# Side-chain swaps in a minibinder for L-threonylcarbamoyladenylate synthase

Target, L-threonylcarbamoyladenylate synthase from the Terrabacteria group: MLICQNSEINVLVDLLRKDEVVAVPTDTVFGVCARYDHIQAQENLRDLKKRPETKAFPIMCADMEQVLQICEMCEEEKRVMNQFMPGPLTMILKKKKGVPSFVNGGKDTIAIRLATSPILAEMIGKLGVPVYMTSANVSGEPAALTVEDVPGVKAALAGKVEFAQASTIVFYGEAGWKVLRQGPILLQQIQEATSKGKKD

Starting binder, 73 residues: GPYSLPYYREKLAYYEERLEAIRQEYREAEANGASEAVLDAIFDRYLELYARYQIIVEEEDDFLFDHYEELEQ

Predicted starting complex, target first:
Amino acid sequence: MLICQNSEINVLVDLLRKDEVVAVPTDTVFGVCARYDHIQAQENLRDLKKRPETKAFPIMCADMEQVLQICEMCEEEKRVMNQFMPGPLTMILKKKKGVPSFVNGGKDTIAIRLATSPILAEMIGKLGVPVYMTSANVSGEPAALTVEDVPGVKAALAGKVEFAQASTIVFYGEAGWKVLRQGPILLQQIQEATSKGKKD
Amino acid sequence: GPYSLPYYREKLAYYEERLEAIRQEYREAEANGASEAVLDAIFDRYLELYARYQIIVEEEDDFLFDHYEELEQ
């Protein structure tokens, strides 16, 4: 396994372009990622994770522009993303028409985060497309917390995992925001951000 | 599925409480000038528990992504 420093990020970008899976540190654990738009890259990620075919991967984007390549957002969703991402928030967003069904298991939505560090945003931005991002472990096994424990990748970005929390997961429906899992960001904070810039 | 949202919330809360306790232990040891070896040992206990917690987080994520429209919130 090749371990890359931040100055070698283009090595990881080149591997991602070739449908390879790479490992990177995230704000929680080491993650493994592959480009979202190639079925071979997704299959390589599924094989590494030994993940059931029916389970979709969450997607990480470099910025909101990349989110809009694959998802539709209303103004309320944009405001909340702008305030809390990058950060410990995951949004379930409507998939944009034209995104192939393999991307999210044929569902109507995608679980989205923005890149949790500047180096991840650079990598994904240089790649030019979002990535699947999930924990660096075989499904149902303990997460990899050091680069040496990452299974079966050709290259990884060097870094350290720190103290972490699982993200807050939210969905914006007809009745407003739903908090599906409570993490560090509270429903009241989300509601306040939704209301910013609006007049009574 | 064979699992429910209250099941995941209970399991996650169990881990989250214990993870927070270890984080507090780390912060107290650090404030008291504990050696790097002592701090590393506390952090290793955190990591071991977090790795198990993450299994449940991933299972809940999968459940939520499959069922969020059917869930009452």

The binder's second helix made most of the interface. One end met the target's Phe163, the middle passed polar groups including Arg51, Ser135 and Arg181, and the other end covered a nonpolar patch around Ile92, Phe171 and Leu180. All structures and binding outcomes here were computed, and none was measured. Each mutant was built on, and compared with, the best design so far, called the current lead.

## 1. Position 9

With lysine in place of Arg9, the mutant ranked level with the starting design, which remained the lead. Neither side chain, on the binder's first helix, kept up contact with the target.

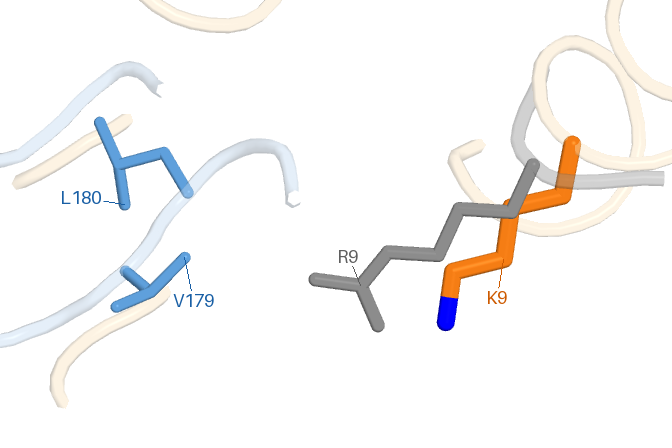
Lysine in place of Arg9 near the target's Val179 and Leu180, with the old side chain gray, the new one orange and target residues blue. Each close-up shows one of several predicted models, with close polar atoms joined by dashes; only those that persist from model to model count as bonds in the text.

## 2. Positions 47 and 61

Phenylalanine in place of Leu47 and glutamate in place of Asp61 had no clear predicted effect and were not kept. Leucine had grazed the target's Leu145, whereas the ring lay against Leu145, Val161 and Glu162. Glutamate preserved the salt bridge to the target's Arg181.

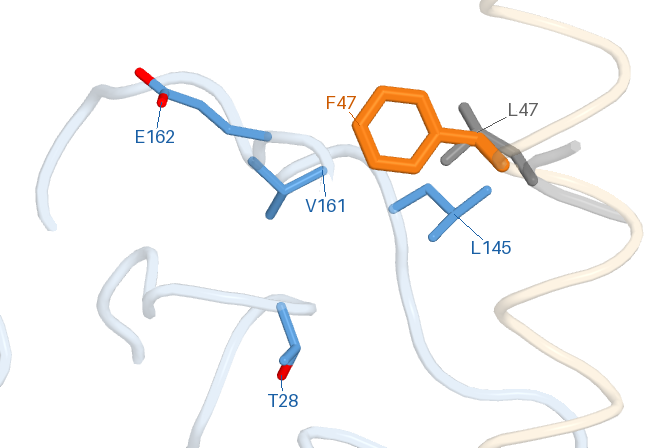
Phenylalanine in place of Leu47, with the target's Leu145, Val161 and Glu162.

## 3. Positions 57 and 65

Leucine in place of Val57 and methionine in place of Phe65 ranked better, giving a new lead. The longer leucine kept the target's Ala166 and also reached Arg181. Methionine held on to the target's Ile92 and Ala111 but gave up Ile169. Extra reach or a more flexible fit may have helped, though neither swap was tested alone.

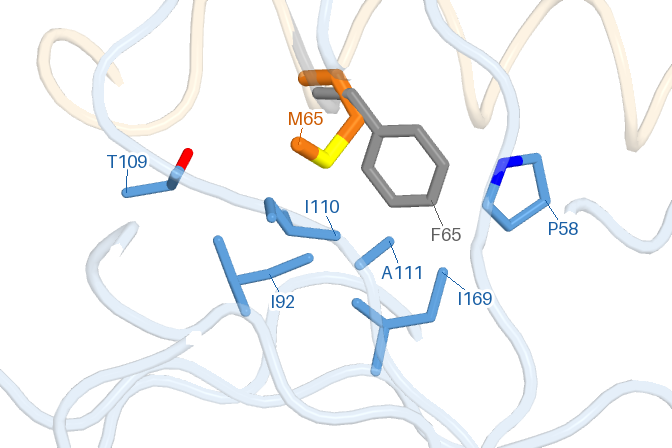
Methionine in place of Phe65, with the target's Ile92, Ala111 and Ile169.

## 4. Positions 12 and 16

Asparagine in place of Leu12 and arginine in place of Glu16 were predicted to stabilize the complex, and both were carried forward. Neither original residue had engaged the target. Asn12 now brushed the target's Arg181, while Arg16 hydrogen-bonded to the Gln182 backbone despite sitting near Arg181's positive charge. The binder's Met65 also spread onto the target's Lys107, Thr109 and Ile110, so the benefit may have been partly indirect.

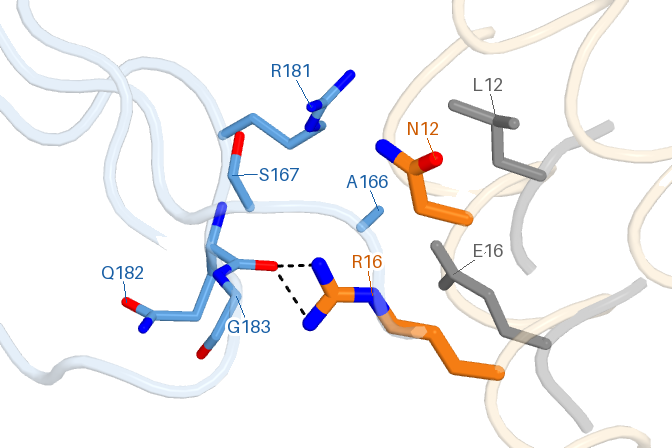
Asparagine in place of Leu12 and arginine in place of Glu16, with the target's Arg181 and Gln182.

## 5. Position 48

Lysine in place of Glu48 left the ranking essentially unchanged, and the lead stood. Both residues only skimmed the target's Leu145, suggesting that charge mattered little at this edge.

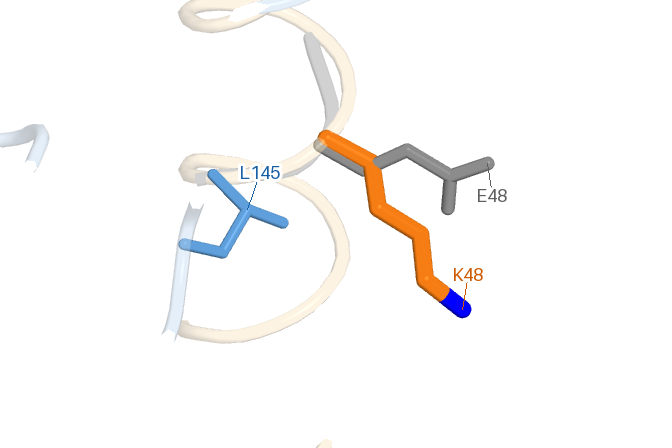
Lysine in place of Glu48, beside the target's Leu145.

## 6. Position 23

Lysine in place of Arg23 was about as likely to bind, by the model, and was set aside. Both rested against the target's Phe163, as long, positively charged side chains often do on aromatic rings.

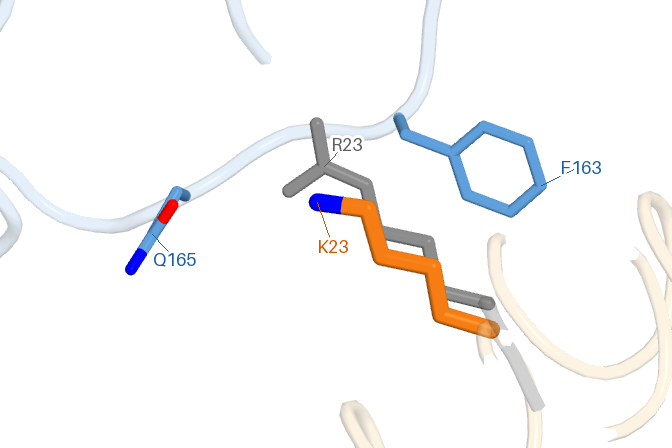
Lysine in place of Arg23, with the target's Phe163 and Gln165.

## 7. Positions 58 and 65

Glycine in place of Glu58 and arginine in place of Met65 ranked worse and were discarded. Glycine gave up a salt bridge to the target's Lys49 and hydrogen bonds to Thr134 and Ser135, and it generally weakens helices. Arginine made only glancing contacts where methionine had nestled against the target's Ile92, Ala111 and their neighbors. Either loss could have explained the result.

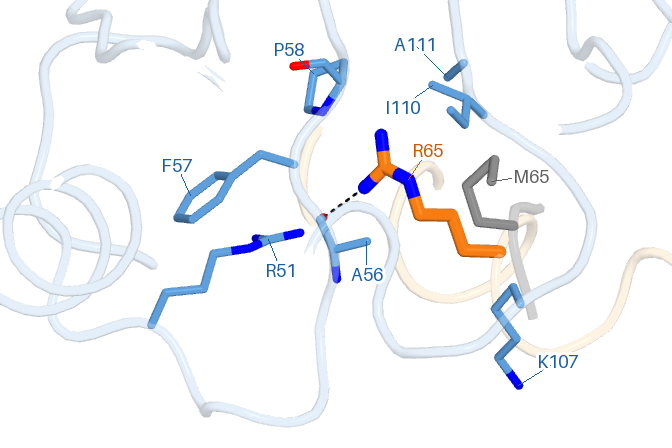
Arginine in place of Met65, with the target's Ala56, Lys107 and Ala111.

## 8. Position 43

The predicted effect of methionine in place of Phe43 was neutral, so phenylalanine stayed. Both lay against the target's Glu162 and Phe163, which apparently did not require an aromatic partner here.

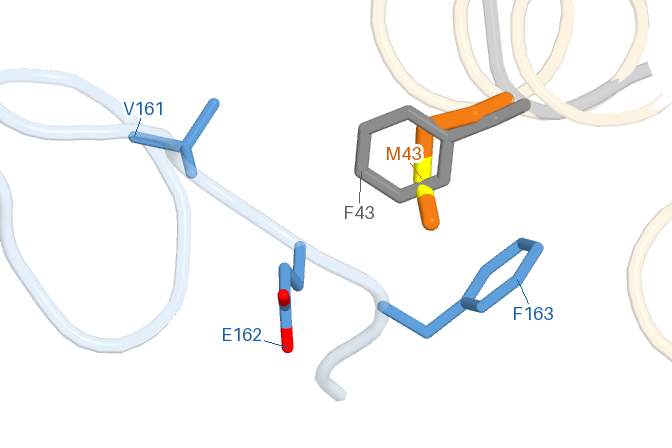
Methionine in place of Phe43, with the target's Val161, Glu162 and Phe163.

## 9. Position 61

Phenylalanine in place of Asp61 ranked higher and became the current lead. The salt bridge to the target's Arg181 disappeared, and the ring settled against the target's Phe57, Pro58 and Ala111. Covering this nonpolar surface was probably worth more than the charge pair, which glutamate had preserved without evident gain in mutant 2.

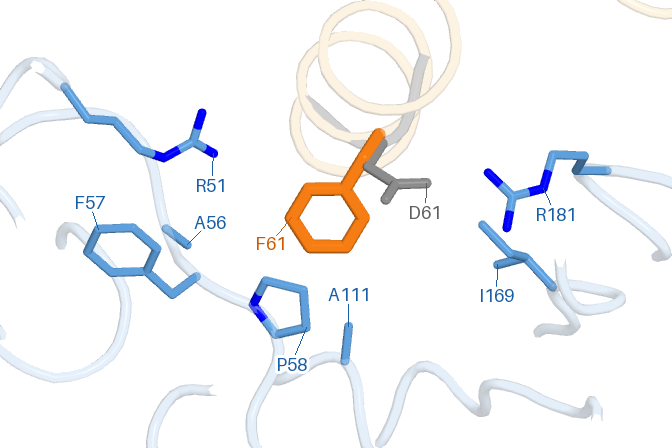
Phenylalanine in place of Asp61, with the target's Phe57, Pro58, Ala111 and Arg181.

## 10. Positions 57 and 62

Glycine in place of Leu57 and serine in place of Asp62 were predicted to destabilize the complex, and neither was kept. Glycine lost the target's Ala166 and scarcely reached Arg181. Serine still touched the target's Lys55 but could not form aspartate's salt bridge to Arg51. Lost packing, lost charge and a more flexible helix were all plausible causes.

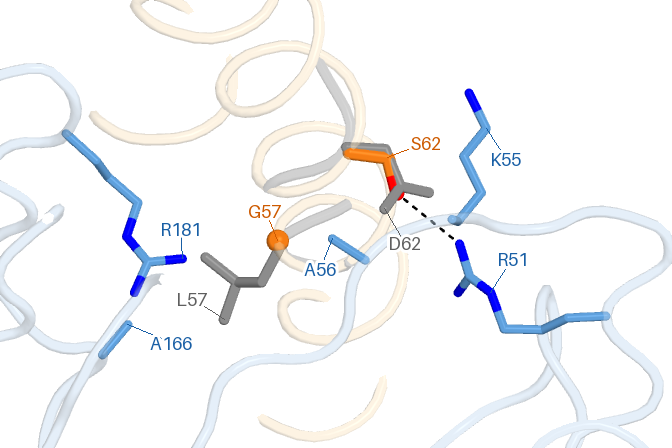
Glycine in place of Leu57 and serine in place of Asp62, with the target's Arg51, Lys55, Ala166 and Arg181.

## 11. Positions 46 and 54

Tryptophan in place of Tyr46 and glutamate in place of Gln54 made a mutant more likely to bind, by the model, and it took over as lead. The larger ring stayed on the target's Phe163 and exchanged a hydrogen bond to the Ala164 backbone for packing against that residue. Glutamate added the target's Val29 to existing contacts with Ser135 and Ala143. The pair may have fitted more closely, but their contributions could not be separated.

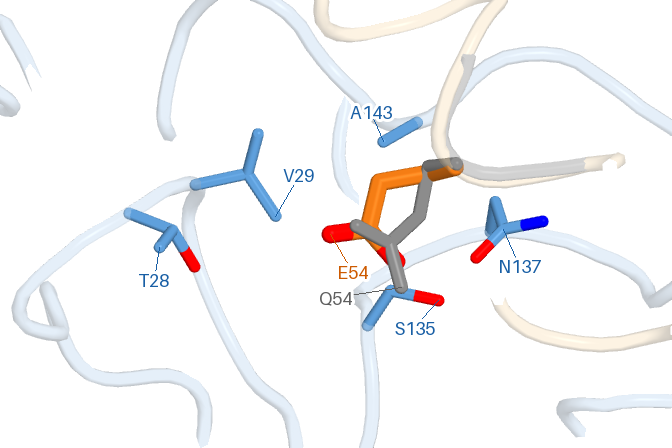
Glutamate in place of Gln54, with the target's Val29, Ser135 and Ala143.

## 12. Positions 57 and 72

With histidine in place of Leu57 and tyrosine in place of Glu72, the mutant ranked lower and was dropped. Histidine kept the target's Ala166 but lost Arg181, as did the salt bridge from the binder's Glu60. In the binder's tail, tyrosine covered the target's Phe171, Lys178 and Leu180, where glutamate had only brushed Lys178. That added coverage did not rescue the pair.

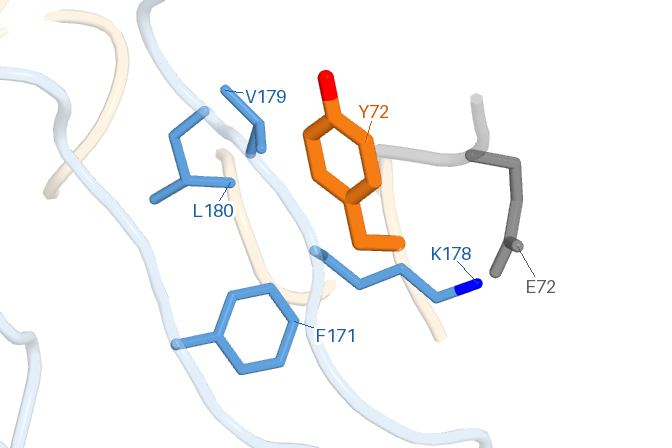
Tyrosine in place of Glu72, with the target's Phe171, Lys178 and Leu180.

## 13. Positions 43 and 50

Tyrosine in place of Phe43 and arginine in place of Tyr50 ranked alongside the current lead without displacing it. Tyr43 gained a hydrogen bond to the target's Val161 backbone. Arg50 stayed against the target's Thr28 and Val29, hydrogen-bonding to Thr28 instead of the Ala166 backbone. The binder's Trp46, Leu47 and Glu48 lost some packing, so gains and losses may have cancelled.

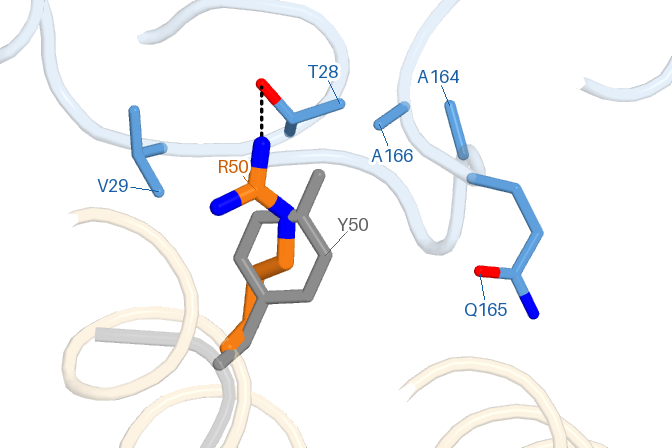
Arginine in place of Tyr50, with the target's Thr28, Val29 and Ala166.

## 14. Positions 60 and 72

For arginine in place of Glu60 and tyrosine in place of Glu72, the predicted effect was negative, and the lead was retained. Arg60 hydrogen-bonded to the target's Leu180 backbone but set a positive charge against Arg181, where a salt bridge had been. Tyrosine again met the target's Lys178 and Leu180, while the binder's Phe61 slipped off the target's Phe57. Repulsion was a plausible cause, although Tyr72, shared with mutant 12, could also have been responsible.

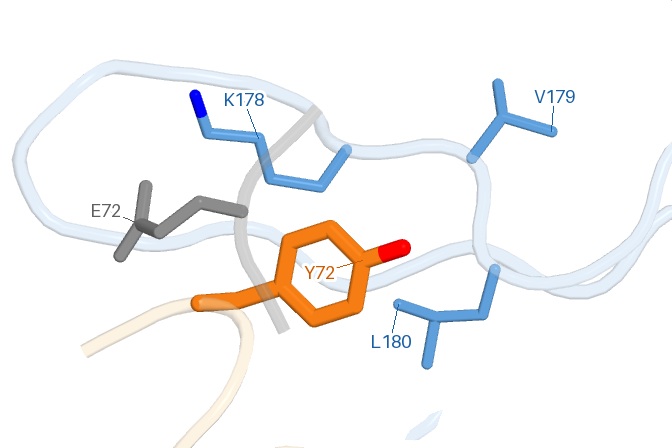
Tyrosine in place of Glu72 near the target's Lys178 and Leu180, with the old binder laid onto the new pose.

## 15. Positions 16 and 73

Lysine in place of Arg16 and histidine in place of Gln73 made no appreciable difference to the ranking and were not adopted. Lysine hydrogen-bonded to the backbone of the target's Gln182, which arginine by now only grazed, and the terminal histidine came just within reach of Lys178. The binder's Glu60 lost its salt bridge to the target's Arg181, suggesting that this bridge was not essential.

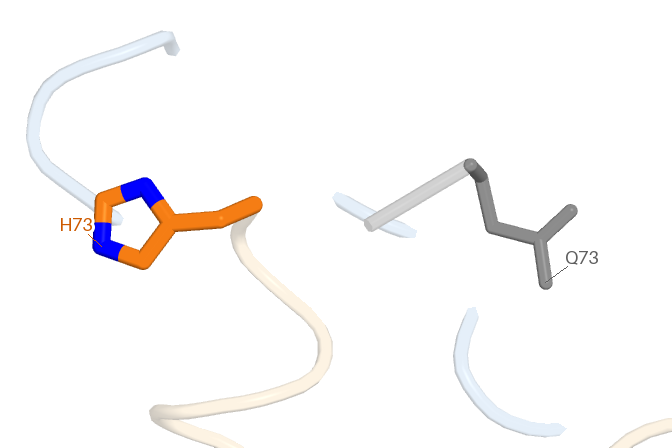
Histidine in place of Gln73, with the old binder laid onto the new pose and no target residue close enough to draw.

## 16. Position 73

Asparagine in place of Gln73 ranked no better and no worse, leaving the lead intact. Glutamine had made no lasting contact, and asparagine merely skimmed the target's Lys178, as might be expected of a loose chain end.

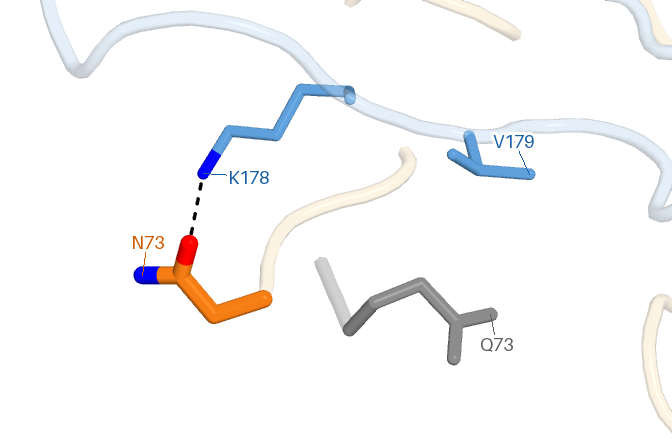
Asparagine in place of Gln73, near the target's Lys178 and Val179.

## 17. Positions 50 and 66

Phenylalanine in place of Tyr50 and glutamate in place of Asp66 were predicted to leave the complex about as stable, and were not kept. Without its hydroxyl, the ring lost the hydrogen bond to the target's Ala166 backbone, but stayed on Thr28 and Val29 and added Gln165. Glutamate retained the salt bridge to the target's Lys107 and lost the one to Lys55. Both lost bonds appeared dispensable in this pairing.

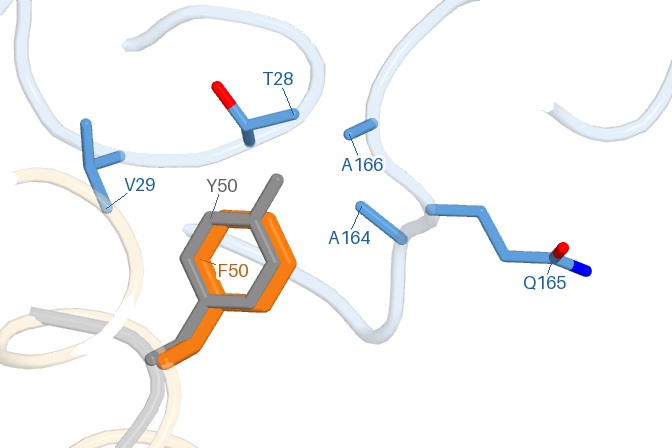
Phenylalanine in place of Tyr50, with the target's Thr28, Val29, Gln165 and Ala166.

## The final design and the target's preferences

Mutant 11 was the best overall, ranking far better than the start, with a confidently predicted interface. It carried Asn12, Arg16, Trp46, Glu54, Leu57, Phe61 and Met65.

Final binder: GPYSLPYYREKNAYYRERLEAIRQEYREAEANGASEAVLDAIFDRWLELYARYEIILEEEFDFLMDHYEELEQ

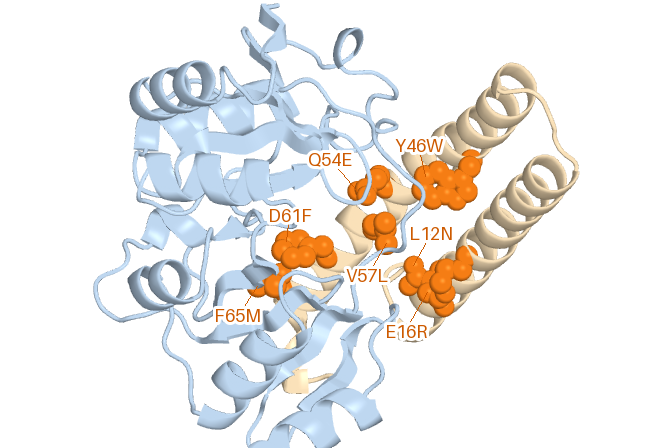
The final complex, with the target pale blue, the binder pale orange and the side chains that differ from the start as orange spheres.

The predictions favored large, nonpolar side chains along the binder's second helix. The clearest case was Phe61 against the target's Phe57, Pro58 and Ala111, the only improvement traced to a single swap. The best design also placed Trp46 and Phe43 on the target's Phe163, Leu57 between Ala166 and Arg181, and Met65 and the untested Tyr68 on the patch around Ile92. Positions 43 and 50 accepted several bulky residues, while the swaps tried at 9, 23, 48 and 73 mattered little.

The model also favored keeping acids opposite the target's positive charges: Glu58 facing Lys49 and Arg51, Asp62 facing Arg51, Glu60 facing Arg181, and either acid at 66 facing Lys107. Judging from paired swaps alone, the predictions argued for avoiding glycine at 57 or 58, histidine at 57, arginine at 60 or 65, serine at 62 and tyrosine at 72.